A lone tyrosine stands among the charged, polar and aliphatic side chains of a helical patch on a NodB homology domain-containing protein from Erysipelotrichales. That patch is our target, and the binder is a nanobody. Nothing here is measured: every structure and outcome is a prediction.

Target sequence: MDNFKPSYETYKKIISDIKETGKYCDYSNAIDKDEFILMRHDIEFSIERAYNLSLVESENGFYSTYFVQITNNFYNAFSLKNMILLKQMIDNGHHIGLHYHLNGQTDFLEVRDGVRDQIRILSEMLGTKIDRFSIHRPIKEVYYHKIQIPGIYNAYAPEFFSYADEITDYTKLDVKYIADSKHHWNYGIPLGKDLTENKKIQILIHPFSWTEEGYDNFNNFKSLLNEKDDELITTLNDEFKRFSEIHNEIKNEQCYFHIDK

Starting nanobody: EVQLVESGGGLVQPGGSLRLSCAASGRGYVLLSMGWFRQAPGQEREFVALIKVPRGKTDYSDSAKGRFTISRDNAKNTVYLQMNSLKPEDTGVYFCAAEFVGTTLSTYWGQGTQVTVSS

Numbering runs sequentially along each chain, without an antibody scheme. Edits are always to the binder, and each trial builds on the running best.

## Trial 1: Gly102

Gly102, in CDR3, only grazes the target's Lys81. What is the expected affinity change for Gly102→Gln?

A decrease. The glutamine hydrogen-bonds to the target's Thr235 and the backbone of Glu231, and rests against Thr234. These contacts don't explain the loss, and glycine stays.

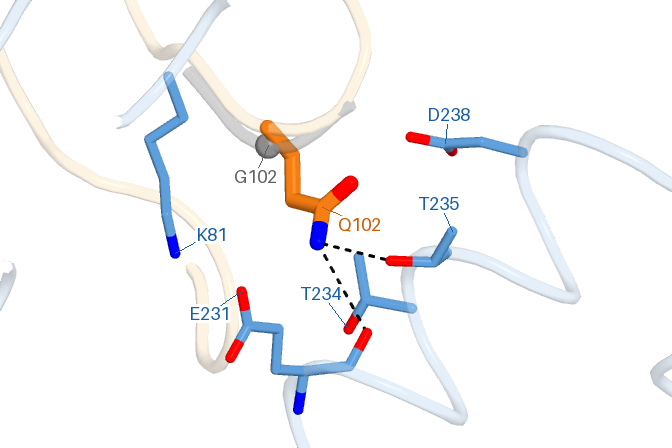
Gly102→Gln near the target's Lys81, Glu231, Thr234 and Thr235, with the old side chain gray, the new one orange and target residues blue. These views use one predicted model apiece and draw its polar contacts as dashes; only those that persist from model to model count as bonds in the text.

## Trial 2: Tyr29

In CDR1, Tyr29 lies against the target's Thr234. What does Tyr29→Phe do to the predicted strength of the complex?

It weakens it sharply, leaving no reliable binding pose. Only a hydroxyl is removed, so this spot may prefer a side chain with a polar tip.

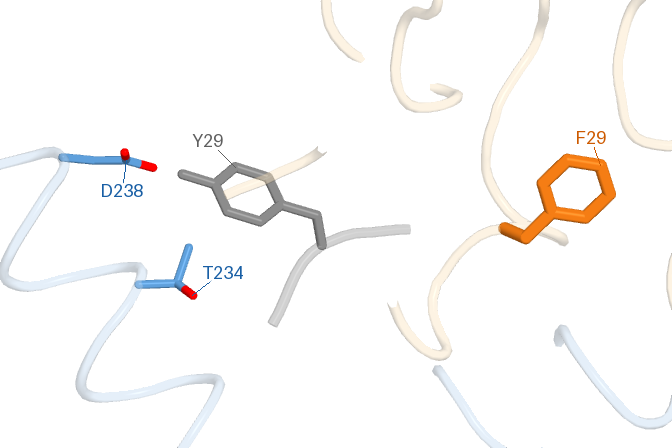
Tyr29→Phe, overlaid on the earlier pose, beside the target's Thr234 and Asp238.

## Trial 3: Gly102

Back to the glycine at the edge of the target's Lys81. Is the binder predicted to be weaker or stronger with Gly102→Asn?

Neither. Asparagine touches the target's Thr234 and hydrogen-bonds to Thr235 and Asp238, perhaps only repaying the cost of shedding water. The edit is dropped.

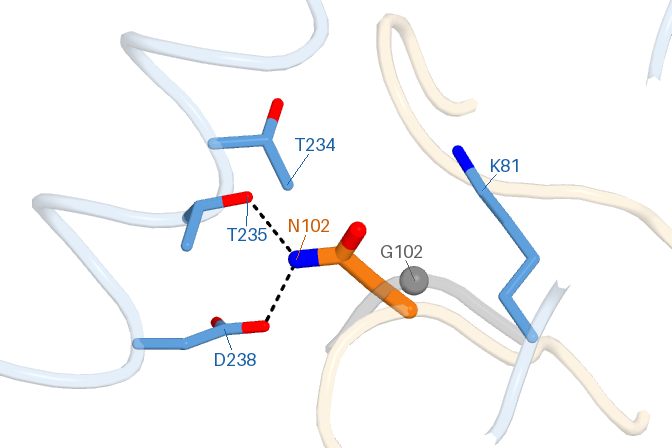
Gly102→Asn with the target's Thr234, Thr235 and Asp238.

## Trial 4: Leu32, Gly102 and Thr103

Leu32 in CDR1 skims the target's Tyr51, Ile84, Leu85 and Gln88, Gly102 skims Lys81, and Thr103 hydrogen-bonds to Asp238. Does Leu32→Thr/Gly102→Leu/Thr103→Asn lose or gain predicted affinity relative to the running best?

It loses affinity. Thr32 meets the target's Ile84, Leu102 meets Thr234 and Asp238, and Asn103 bonds to Asp238 and the Thr235 backbone. But the pose shifts, costing the binder's Arg27 its packing against Asp230 and its backbone bond to Thr234. That may outweigh the gains, though no single edit can be blamed.

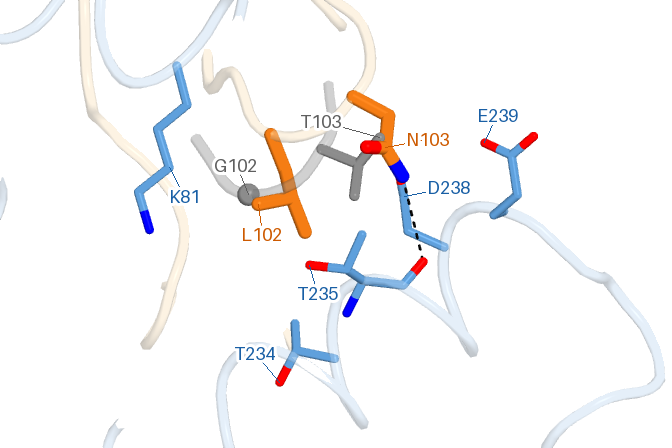
Gly102→Leu/Thr103→Asn near the target's Thr234, Thr235 and Asp238.

## Trial 5: Tyr29

Tyr29 still leans on the target's Thr234. Is Tyr29→Arg likely to strengthen binding?

Yes, the prediction improves. Arginine keeps that contact and adds a salt bridge to the target's Asp238. A long side chain with a positive tip seems to suit this acidic helix. This becomes the running best.

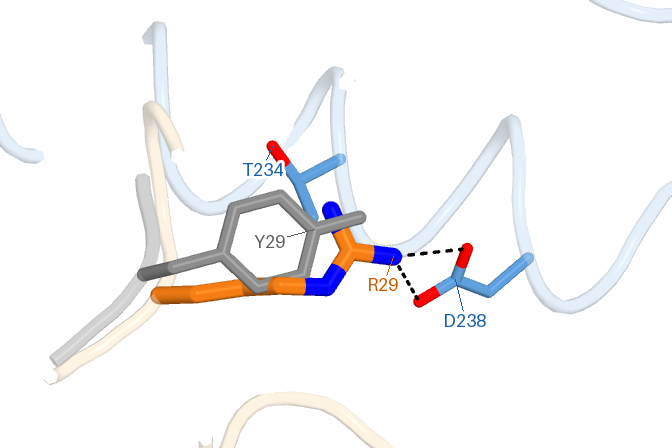
Tyr29→Arg beside the target's Thr234 and Asp238.

## Trial 6: Val30

Val30 in CDR1 nestles among the target's Glu48, Tyr51 and Leu85. How is affinity expected to change with Val30→Glu?

It falls. Glutamate keeps the same neighbours but brings a negative charge close to Glu48, and repulsion is the likely cost.

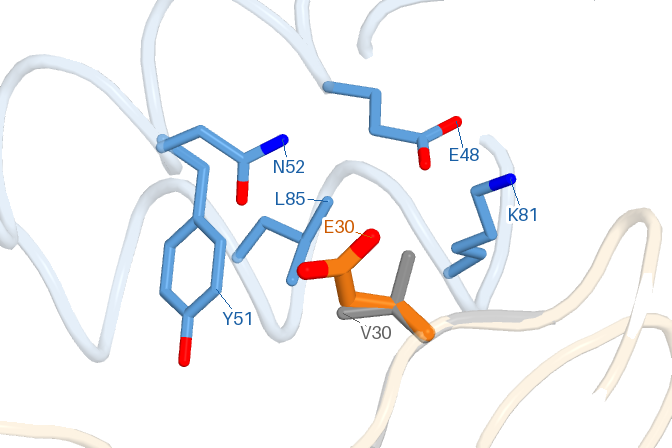
Val30→Glu among the target's Glu48, Tyr51 and Leu85.

## Trial 7: Leu105

Leu105 in CDR3 makes only glancing contact with the target's Leu80 and Ile84. What does Leu105→Gly do to the modelled complex?

It weakens it greatly, and no convincing pose emerges. Such light contacts hardly explain this; the leucine may support the loop's shape, which flexible glycine would loosen.

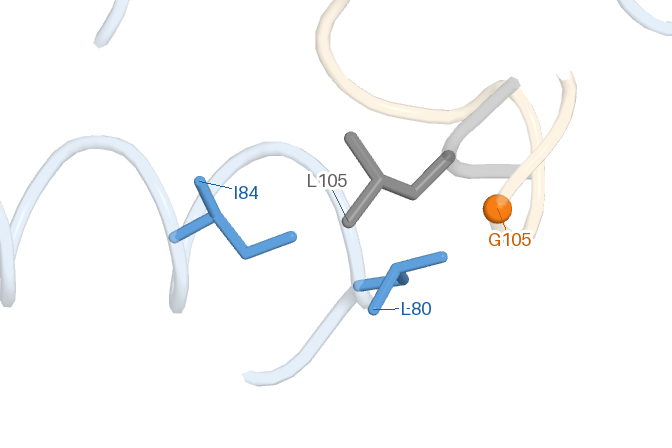
Leu105→Gly, overlaid on the earlier pose, near the target's Leu80 and Ile84.

## Trial 8: Pro54

Pro54 in CDR2 sits against the target's Leu55. Weaker or stronger, in the prediction: the binder with Pro54→Ser?

Stronger. Serine hydrogen-bonds to the target's Asn92, and the binder's Val30 gains contact with Lys81. Either the new bond or a less constrained backbone could be responsible. The edit joins the running best.

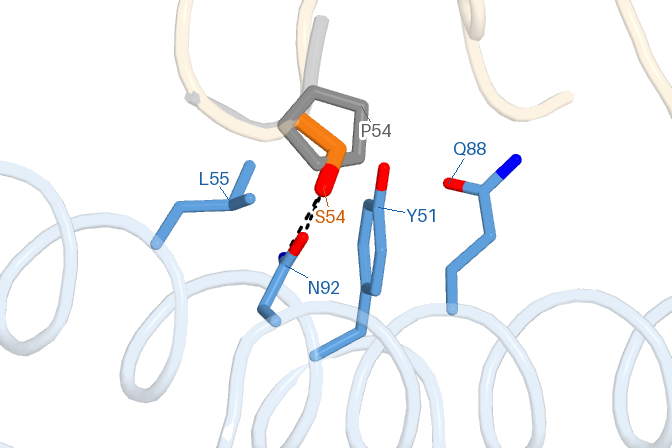
Pro54→Ser with the target's Leu55 and Asn92.

## Trial 9: Ser54

Ser54 now hydrogen-bonds to the target's Asn92. Does Ser54→Ala lose or gain predicted affinity?

Neither. Alanine gives up the bond and merely brushes the target's Tyr51, Leu55, Gln88 and Asn92. This suggests that the previous gain owes more to removing proline than to adding a hydroxyl. Serine stays.

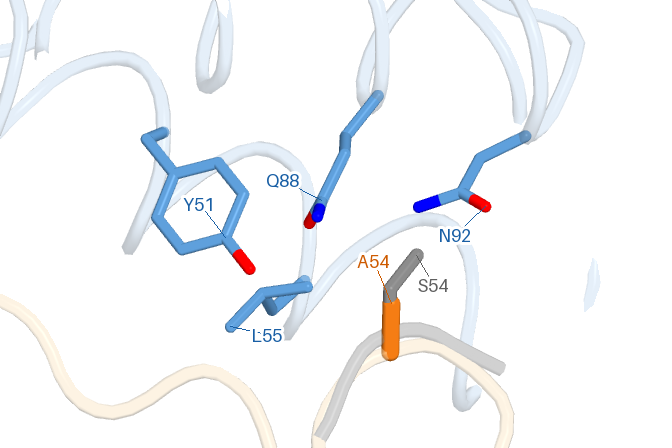
Ser54→Ala near the target's Tyr51, Leu55, Gln88 and Asn92.

## Trial 10: Thr103

Thr103 rests against the target's Asp238 and hydrogen-bonds to it. Is Thr103→His likely to strengthen binding?

No, it is predicted to be neutral. Histidine contacts the target's Thr235 and Asp238 and bonds to Glu239 instead, apparently an even trade. Threonine stays.

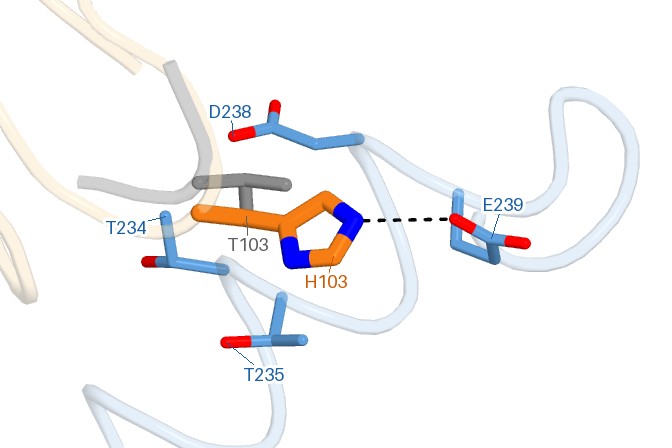
Thr103→His beside the target's Thr235, Asp238 and Glu239.

## Trial 11: Arg27, Arg55 and Val101

Arg27 in CDR1 forms a salt bridge with the target's Asp230. Arg55 in CDR2 hydrogen-bonds to Asp91 and Asn92, and Val101 in CDR3 presses against Leu80 and Lys81. What affinity change is expected for Arg27→Lys/Arg55→His/Val101→Trp?

A large decrease, with no dependable pose. Tryptophan may be too bulky, or lysine a poor substitute in the salt bridge, but the three effects can't be separated.

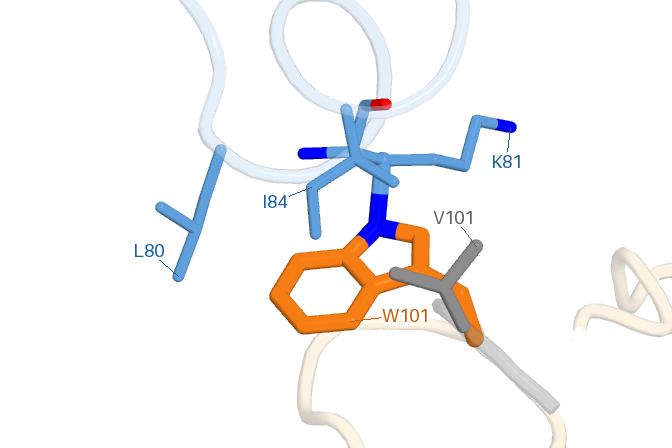
Val101→Trp near the target's Leu80, Lys81 and Ile84.

## Trial 12: Thr103, Thr104 and Leu105

Thr103 bonds to the target's Asp238, while Thr104 grazes Leu80 and Leu105 grazes both Leu80 and Ile84. What does Thr103→Asp/Thr104→Ala/Leu105→Met do to predicted binding strength?

It reduces it severely, and the binder can't be placed with confidence. An aspartate facing the target's Asp238 and Glu239 is a plausible culprit, though either accompanying edit could contribute.

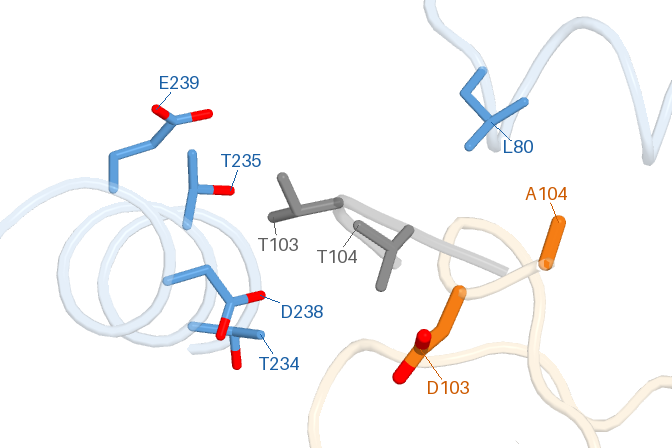
Thr103→Asp/Thr104→Ala, overlaid on the earlier pose, near the target's Leu80, Asp238 and Glu239.

## Trial 13: Arg55, Gly102 and Thr104

Arg55 bonds to the target's Asp91 and Asn92, while Gly102 and Thr104 lightly brush Lys81 and Leu80, respectively. Is the modelled binding weaker or stronger with Arg55→Asn/Gly102→Gln/Thr104→Tyr?

Stronger, and all three edits enter the running best. Gln102 hydrogen-bonds to the target's Lys81 and Thr235, and Tyr104 lies against Asp238. Asn55 keeps only a faint touch on Asn92, Ser54 now bonds to that residue through a backbone group, and Val30 loses contact with Tyr51.

A closer CDR3 fit may outweigh the losses, but no edit can claim the credit. Gln102 alone lowers predicted affinity in the starting design, so its value may depend on context.

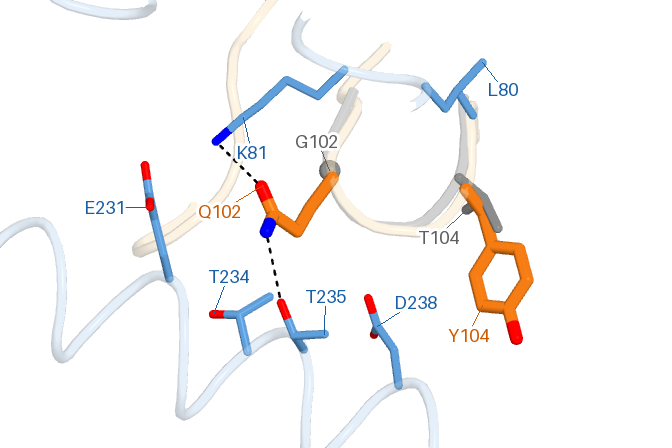
Gly102→Gln/Thr104→Tyr with the target's Lys81, Thr234, Thr235 and Asp238.

## Trial 14: Val30

Val30 now touches the target's Glu48, Lys81 and Leu85. Does Val30→Pro lose or gain predicted affinity against the running best?

It loses affinity. Proline keeps those partners, and the binder's Leu105 even settles against Ile84, so contacts don't account for the drop. Proline's ring may strain CDR1.

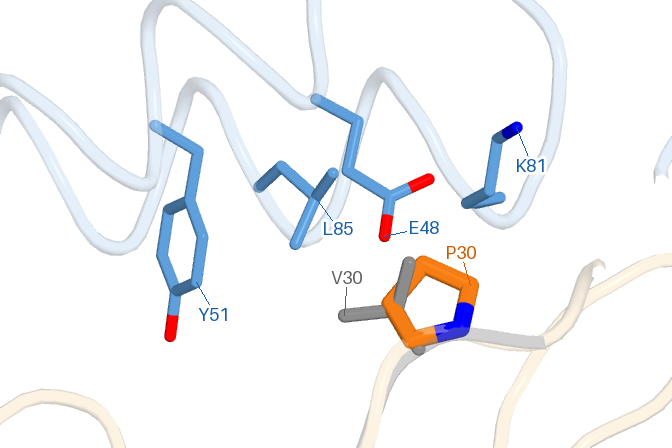
Val30→Pro among the target's Glu48, Lys81 and Leu85.

## Trial 15: Leu32

Leu32 now rests on the target's Ile84. Is Leu32→Arg likely to strengthen binding?

No, predicted binding is far weaker, with no trustworthy pose. A long, charged side chain probably fits badly against the hydrophobic Ile84 and Leu85.

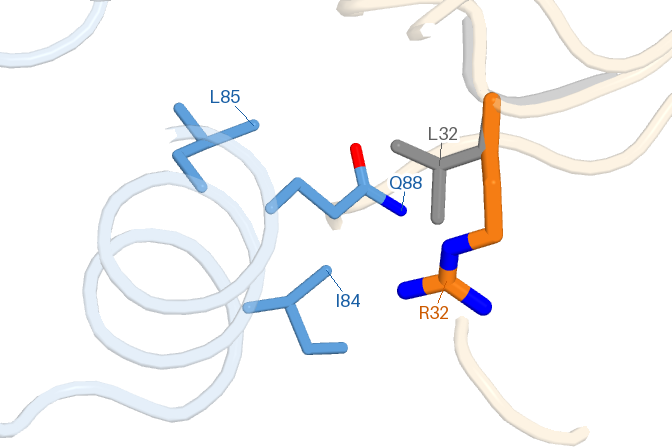
Leu32→Arg, overlaid on the earlier pose, near the target's Ile84, Leu85 and Gln88.

## What this target wants

The best design overall carries Tyr29→Arg/Pro54→Ser/Arg55→Asn/Gly102→Gln/Thr104→Tyr. It is predicted to bind far better than the start, with a confidently modelled interface.

Final nanobody: EVQLVESGGGLVQPGGSLRLSCAASGRGRVLLSMGWFRQAPGQEREFVALIKVSNGKTDYSDSAKGRFTISRDNAKNTVYLQMNSLKPEDTGVYFCAAEFVQTYLSTYWGQGTQVTVSS

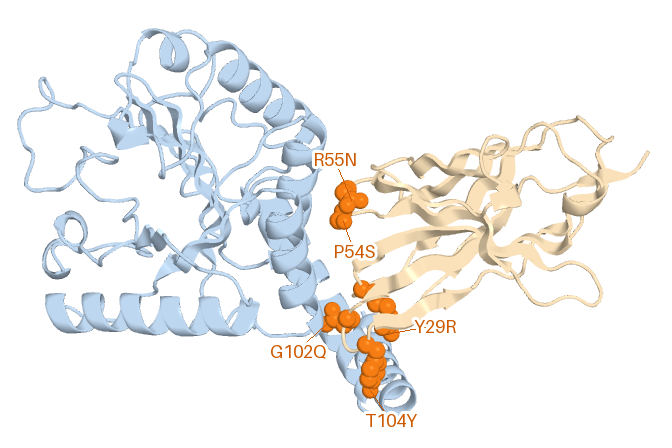
The final complex, with the target pale blue, the binder pale orange and the changed side chains as orange spheres.

Along the target's acidic helix, the predictions favor positive and polar partners: Arg27 for Asp230, Arg29 for Asp238, and threonine or histidine at binder position 103. Gln102 and Tyr104 also sit here, supported only as part of a combined edit.

Around the target's Leu80, Ile84 and Leu85, they favor keeping the binder's aliphatic Val30, Leu32, Val101 and Leu105. Near the target's Asn92, a small residue at binder position 54, serine or alanine, is preferred to proline. The framework's Asn74 adds a hydrogen bond to the target's Glu59, though no trial tests it.

The predictions argue against phenylalanine at binder position 29, glutamate or proline at 30, arginine at 32, glycine at 105 and, less certainly, an acid at 103. They also show that extra hydrogen bonds alone need not make a better design.